A nanobody against an archaeal putative phage metallopeptidase domain-containing protein

The site on this putative phage metallopeptidase domain-containing protein from Archaea posed a problem of mixed chemistry. Its helices and loops set hydrophobic side chains beside histidines and charged groups, so a binder had to cover nonpolar surface while satisfying polar neighbours. All structures and binding changes described here were predicted by computation, and none was observed experimentally.

The target sequence was: MVKYVEAEDVCCLINVIVHFLHDNFKHIDLNRIKCFRSIGSKSYAYARIHGLPRIWIKALGIKPMYIVEVLSERYDPLNIEDKIQVLIHELLHIPYRFSGGLRPHGKYVNKKTIHKLYGLFVERGGLEFLLRDKHCI

The starting nanobody was: QVQLQESGGGLVQPGGSLRLSCAASGSTGSIYSAGWYRQAPGKQREPVAISPTADFTLYAEPVKGRFTISRDNAQNKVYLQMNSLKPEDTAVYYCWLYLEDEPEYSWGQGTQVTVSS

The two are predicted to dock like this:
Amino acid sequence: MVKYVEAEDVCCLINVIVHFLHDNFKHIDLNRIKCFRSIGSKSYAYARIHGLPRIWIKALGIKPMYIVEVLSERYDPLNIEDKIQVLIHELLHIPYRFSGGLRPHGKYVNKKTIHKLYGLFVERGGLEFLLRDKHCI
Amino acid sequence: QVQLQESGGGLVQPGGSLRLSCAASGSTGSIYSAGWYRQAPGKQREPVAISPTADFTLYAEPVKGRFTISRDNAQNKVYLQMNSLKPEDTAVYYCWLYLEDEPEYSWGQGTQVTVSS
């Protein structure tokens, strides 16, 4: 049975990633991102992003939201560098309209883009900030 | 292009305090995210304090408990309150503001903070 727990460490990392990569992620409303860790999942994925269907947004009269789920068995053993790249990957699925939908893999969500953004994050001091001061770990 | 303007630096004795201010000229958006960075002679620019949202802040370990980042949304300004200043805090201090719907940013000239007897 899969158990879900809030993942403050994941949201902490997402906040830091978006801060240092704001020009690429300025469309992301950090107050509308929720972070969870799943335990006992049978999936091979490191993480998943969940949007909110448009009909639910309309029915509840709310703004779009996203959940970033990390799968404990796959994600937790990763080093910080790989965790950052996994989370950049999930954030790339969020469209510019922040609509509750998801971009597919392809032109916007791919390994080349993830590596480019990770490089920028490091160049801008994001990794040093996390490691030197032990934030989000 | 948004231009960042830092102010409030100066010469202060060890144990003293300063409050730095940061504004973005030509800006029309609200502050989304903010940060303060510093560069000492011969060193790389390093983050000192970040505020990814209004309710979330992180501080570099050397300044934790002594420095406080804050914002004034009405004036669209960000501050760094620096208390218990030490000689190792001597640097040029820079802000970085991420404003809603602003496309491009560049570093400002910074404001010099010198902590010396």

Residues were numbered sequentially along each chain, without antibody numbering. Initially, the binder's CDR2 lay across the target's helices, its Ser33, Tyr37 and Tyr98 hydrogen-bonded to target His19, and its framework Glu46 formed a salt bridge with target Arg132. Each mutant was made from, and compared with, the best design so far, called the template.

The first swap, I50S, replaced a CDR2 isoleucine that rested on target His19 and Phe129. Its computed effect on binding was strongly negative, and no reliable complex emerged. A small hydroxyl side chain probably left these rings without the nonpolar cover that isoleucine had supplied.

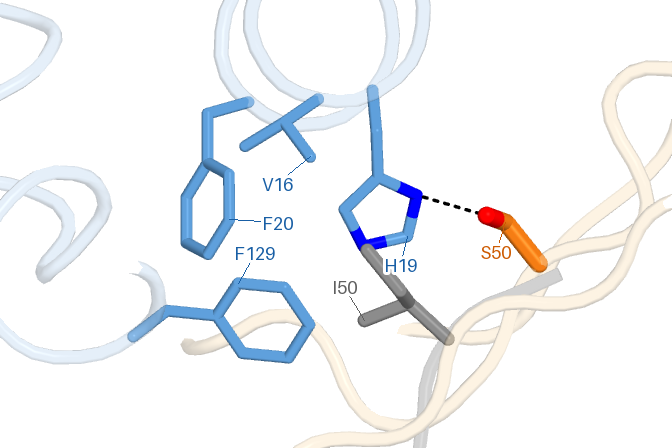
I50S beside target Val16, His19, Phe20 and Phe129, with the old side chain gray, the new one orange and target residues blue. Each close-up shows one of several predicted models, with close polar atoms joined by dashes; only those that persist from model to model count as bonds in the text.

Y59Q altered a CDR2 tyrosine whose backbone hydrogen-bonded to target His135. The modelled interface was plausibly less stable. Gln59 only grazed target Phe129 and Asp133, and both the His135 bond and binder Glu61's backbone bond to Asp133 disappeared. The tyrosine ring may have held this stretch of backbone in position.

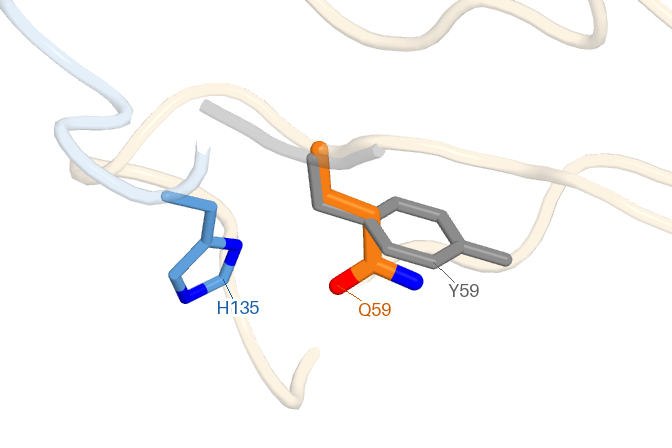
Y59Q beside target His135.

T53N and L99S together changed CDR2 Thr53, which lay against target Leu30, and CDR3 Leu99, which brushed target His22. Next to the template, this mutant was predicted to bind about equally well, and it was not retained. Asn53 kept the Leu30 contact and hydrogen-bonded to target Asn15, while Ser99 made no lasting contact. The swaps may have mattered little or offset each other.

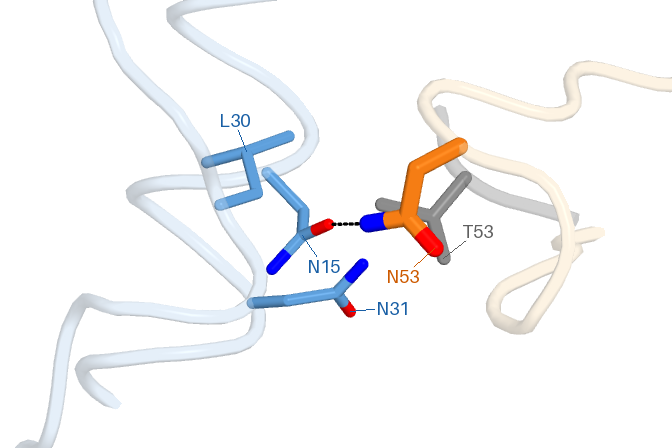
T53N among target Asn15, Leu30 and Asn31.

The L58I mutant, altered where CDR2 leucine packed against target Phe129 and His135, was dropped, with far worse predicted binding. It had no dependable docking position. Because the two residues are isomers, shape was the likely cause: isoleucine branches nearer the backbone and may not have fitted the same space.

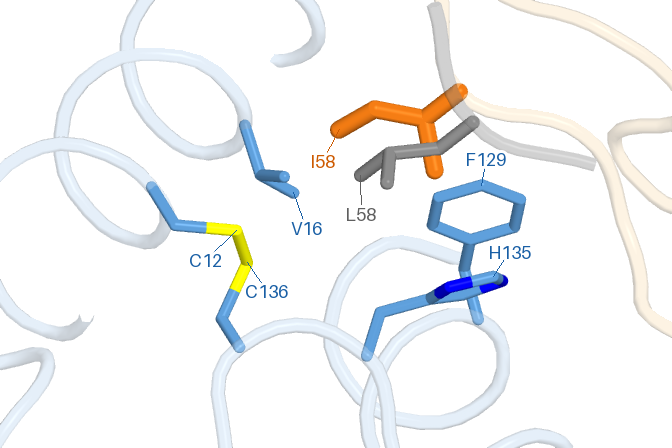
L58I among target Cys12, Val16, Phe129, His135 and Cys136.

I50V shortened the CDR2 side chain covering target His19 and Phe129. The model made this a likely poorer binder than the template. Val50 still met both rings and also touched target Phe20, so the contacts alone did not explain the loss. Taken with the serine result, it suggested that isoleucine's full nonpolar volume was needed.

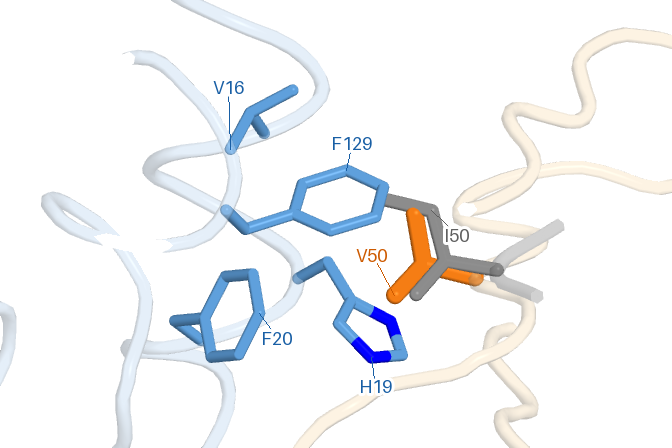
I50V beside target Val16, His19, Phe20 and Phe129.

E104S replaced a CDR3 glutamate that had no persistent contact with the target. The computed effect on binding was positive, and this mutant became the template. Ser104 made no persistent contact either. Lower negative charge or altered loop behaviour might have contributed, but the contacts offered no explanation.

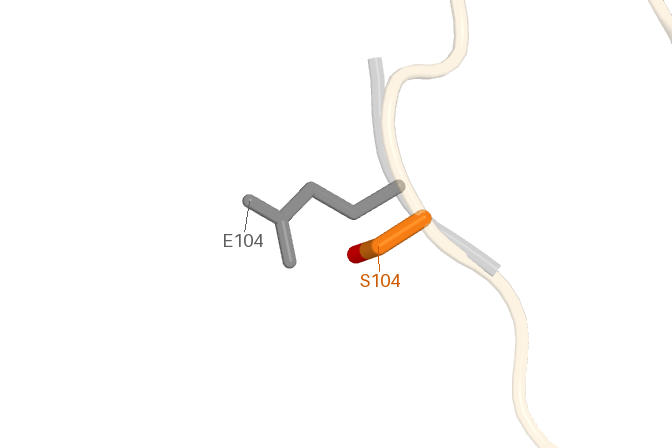
E104S, with no target residue near enough to be drawn.

The next mutant combined Y32F, at a CDR1 tyrosine lying against target His22, with L58I, at the leucine on target Phe129 and His135. Its interface was predicted to be much less stable, and no credible arrangement was found. L58I had already done as much alone, so little could be inferred about removing the Tyr32 hydroxyl.

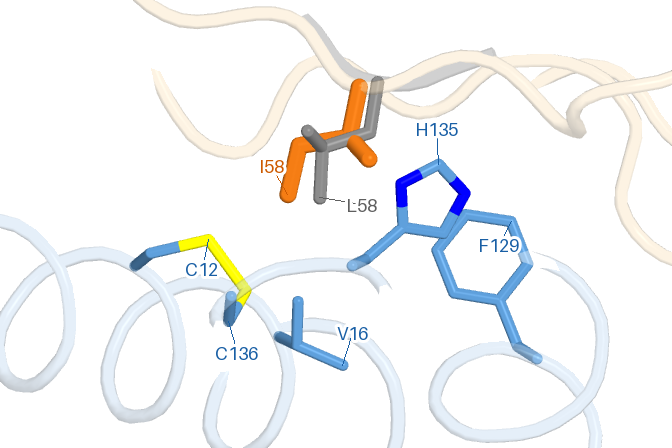
L58I of the double mutant, among target Cys12, Val16, Phe129, His135 and Cys136.

S33Y enlarged the CDR1 serine that hydrogen-bonded to target His19. Next to the template, the mutant was expected to bind far worse. The model could not place it with confidence, probably because a tyrosine ring needed more room than was available beside the histidine.

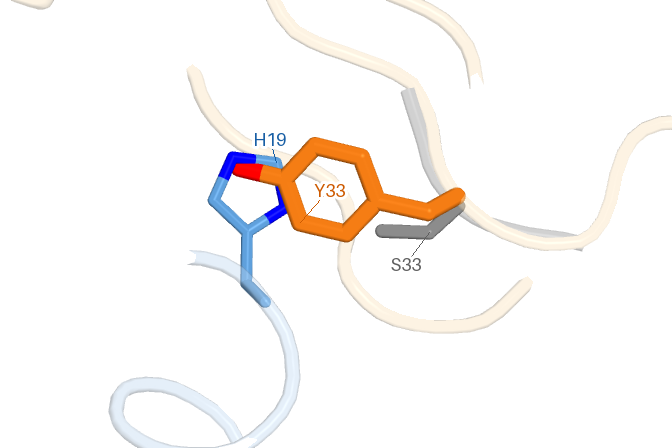
S33Y beside target His19, with the mutant superposed on the template's pose.

The Y59P mutant revisited the CDR2 residue whose backbone bonded to target His135. It was dropped, as predicted binding fell sharply and no convincing complex remained. Proline lacks an amide hydrogen and restricts the chain, so, like the milder glutamine result, this suggested that backbone geometry mattered here.

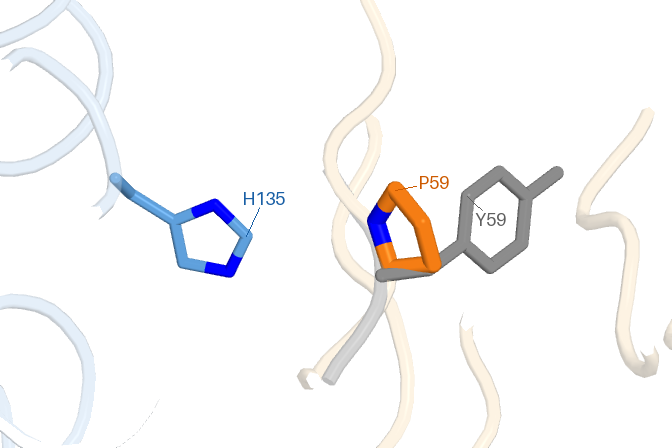
Y59P beside target His135.

P52L, Y98H and D101W were introduced together. In the binder, CDR2 Pro52 had packed against target Asn15 and His19, CDR3 Tyr98 had met His19 and His22, and CDR3 Asp101 had no regular partner. The computed result was likely a far poorer binder than the template, with no trustworthy pose. Losing the compact, rigid proline could have disturbed CDR2, but no swap could be singled out.

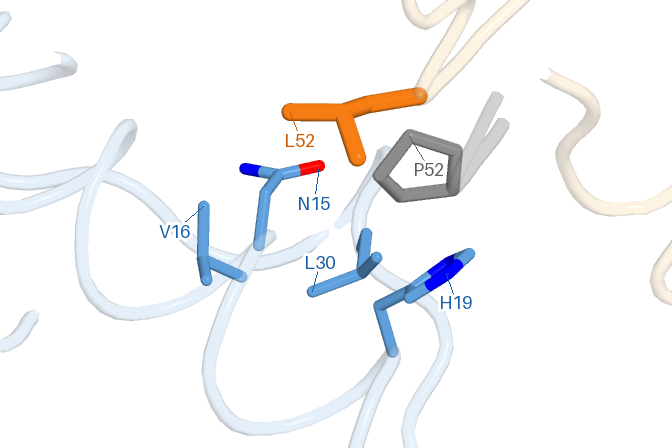
P52L among target Asn15, Val16, His19 and Leu30.

Y105G removed a CDR3 tyrosine side chain that had made no sustained contact with the target. The computed effect on binding was positive, and the swap was carried forward. The Gly105 backbone hydrogen-bonded to target His22, and binder Trp96 now settled against target His19. Glycine's small size and flexibility may have let the loop approach the helix.

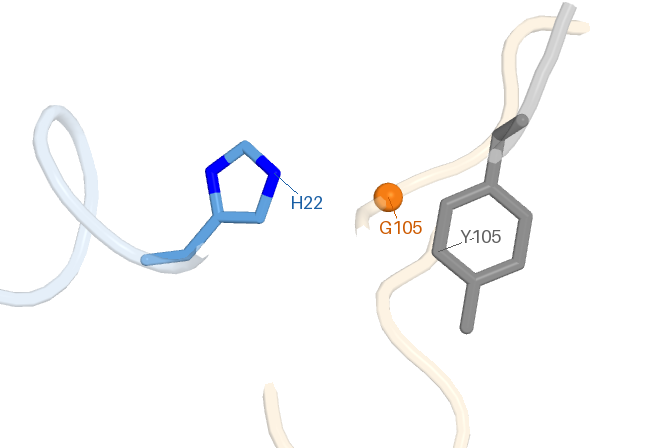
Y105G beside target His22, with the preceding binder superposed on the mutant's pose.

S33N and E100S changed the CDR1 serine bonded to target His19 and a CDR3 glutamate without a steady partner. The modelled interface was plausibly more stable, and both swaps entered the template. Asn33 kept the hydrogen bond and also packed against His19, Ser100 skimmed target Lys26, and the backbone of binder Glu102 bonded to that lysine. Asparagine may have filled space that tyrosine had overfilled, although the two swaps were not separated.

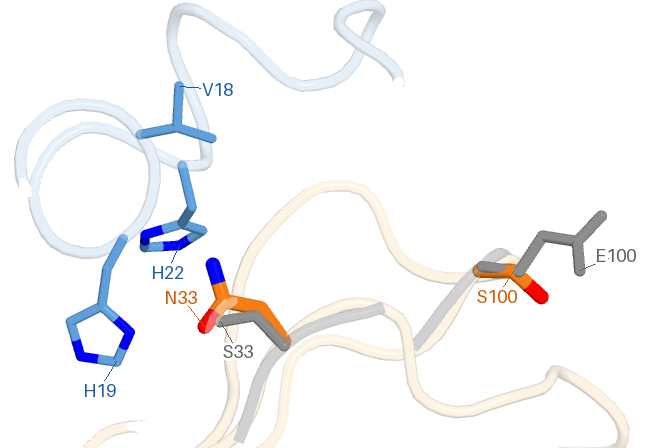
S33N and E100S, with target Val18, His19 and His22.

A34V enlarged a CDR1 alanine that only brushed target His19. Next to the template, the mutant was predicted to bind about equally well, and the template stood. Val34 remained peripheral. Binder Tyr32 bonded to the backbone of target Ile28 and binder Ile50 reached target Val16, but these additions brought no evident benefit.

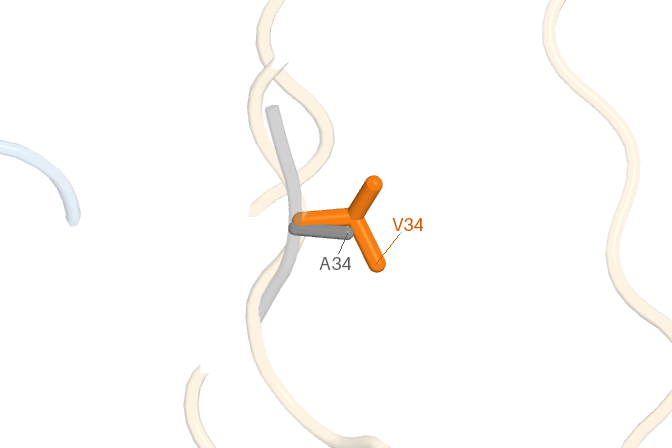
A34V, with no target residue within drawing range.

The F56W mutant, changed at the CDR2 ring lying on target Cys12 and Asn15, was dropped for worse predicted binding. Trp56 retained those contacts and extended to target Cys11. The larger indole perhaps sat less comfortably against the helix despite its wider reach.

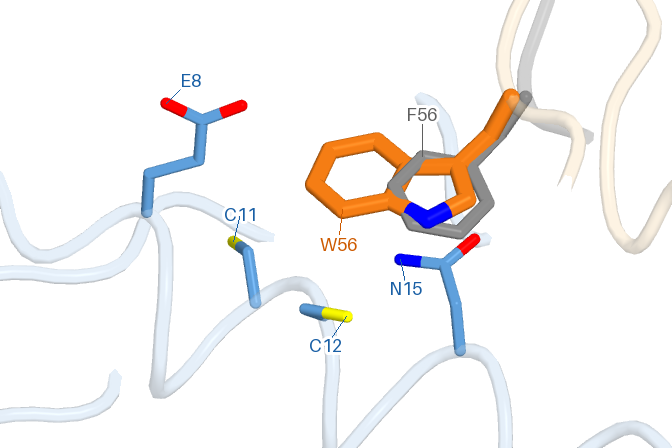
F56W beside target Glu8, Cys11, Cys12 and Asn15.

N33H and G35F placed rings in CDR1, where Asn33 had bonded to and packed against target His19 and Gly35 had scarcely touched it. The model indicated a far poorer binder than the template and gave no reliable pose. Crowding around His19 was a plausible cause, consistent with S33Y, though either swap could have been responsible.

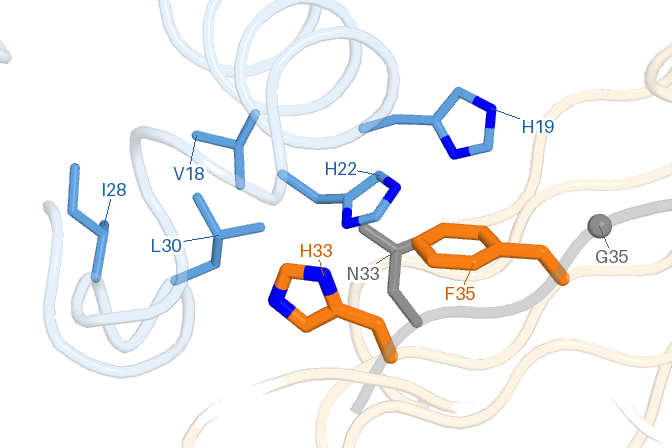
N33H and G35F, with target Val18, His19, His22, Ile28 and Leu30.

F56E and E102D altered the CDR2 phenylalanine on target Cys12 and Asn15 and the CDR3 glutamate whose backbone bonded to target Lys26. The computed effect on binding was strongly negative, leaving no well-defined complex. Burying a carboxylate in place of a nonpolar ring would probably have been costly, but a contribution from E102D could not be excluded.

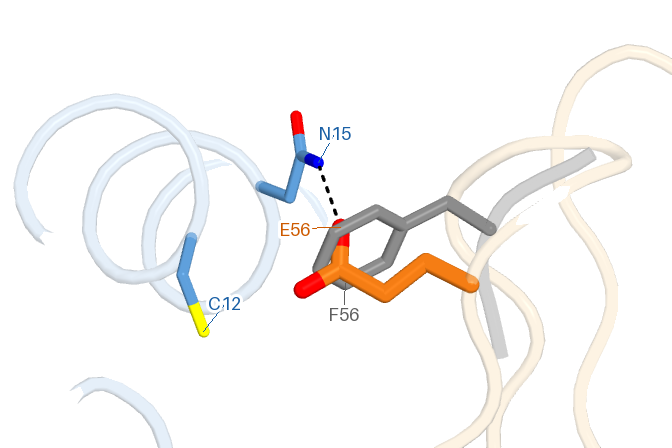
F56E beside target Cys12 and Asn15.

Y32W, A34V and Y98L were then combined. In the template, CDR1 Tyr32 had no stable contact, Ala34 grazed target His19, and CDR3 Tyr98 lay against target His22 and Lys26. The predicted interface was plausibly more stable, and all three swaps were kept. Trp32 and Leu98 both packed against Lys26, and Val34 stayed peripheral. The binder's Ser100 backbone also bonded to Lys26, while its Ile50 reached target Val16. Since A34V alone had been neutral, the gain probably involved one or both of the other swaps, perhaps through covering the lysine's hydrocarbon stem.

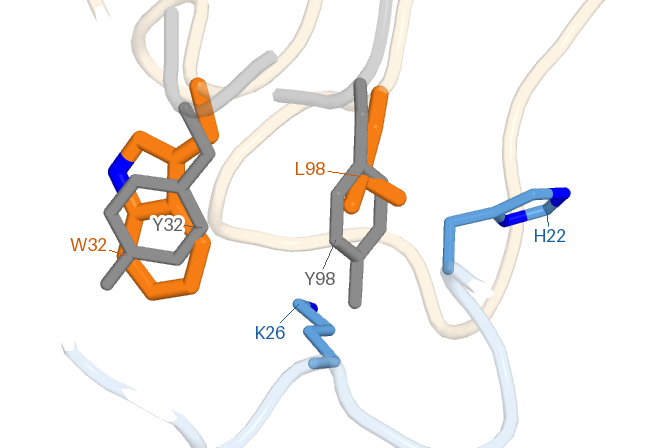
Y98L and Y32W beside target His22 and Lys26.

This mutant was the best design overall, with a confidently modelled interface and far better predicted binding than the starting nanobody. It carried Y32W, S33N, A34V, Y98L, E100S, E104S and Y105G.

Its sequence was: QVQLQESGGGLVQPGGSLRLSCAASGSTGSIWNVGWYRQAPGKQREPVAISPTADFTLYAEPVKGRFTISRDNAQNKVYLQMNSLKPEDTAVYYCWLLLSDEPSGSWGQGTQVTVSS

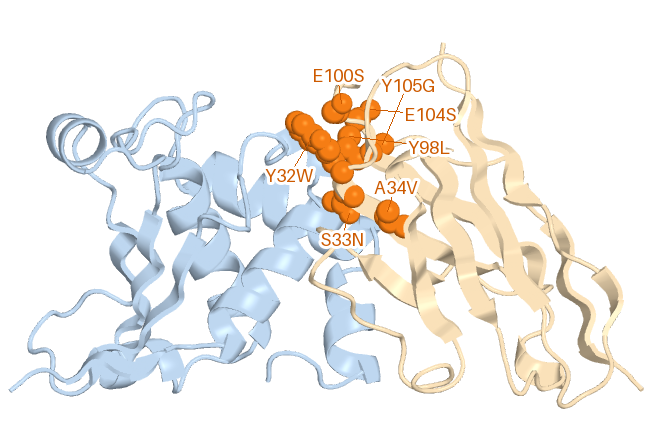
The whole final complex, with the target pale blue, the binder pale orange and side chains differing from the start shown as orange spheres.

The predictions favored keeping CDR2's closely fitted side chains: Ile50 over target Val16, His19, Phe20 and Phe129, Leu58 against Phe129 and His135, and Phe56 on Cys12 and Asn15, with Tyr59 supporting the backbone bond to His135. Target His19 was best served by a compact hydrogen-bonding residue at binder position 33, alongside Tyr37 and Trp96. The framework salt bridge to target Arg132 was present in both the starting and final designs but was never tested.

Elsewhere, the predictions favored glycine at binder position 105, bonding through its backbone to target His22, and serine at 104. As parts of combined swaps, they also favored Trp32, Leu98 and Ser100 around target Lys26. They argued against shrinking binder Ile50, moving the branch of Leu58, enlarging Phe56 or putting glutamine or proline at 59, and, less certainly, against a charge at 56 or added rings at 33 and 35.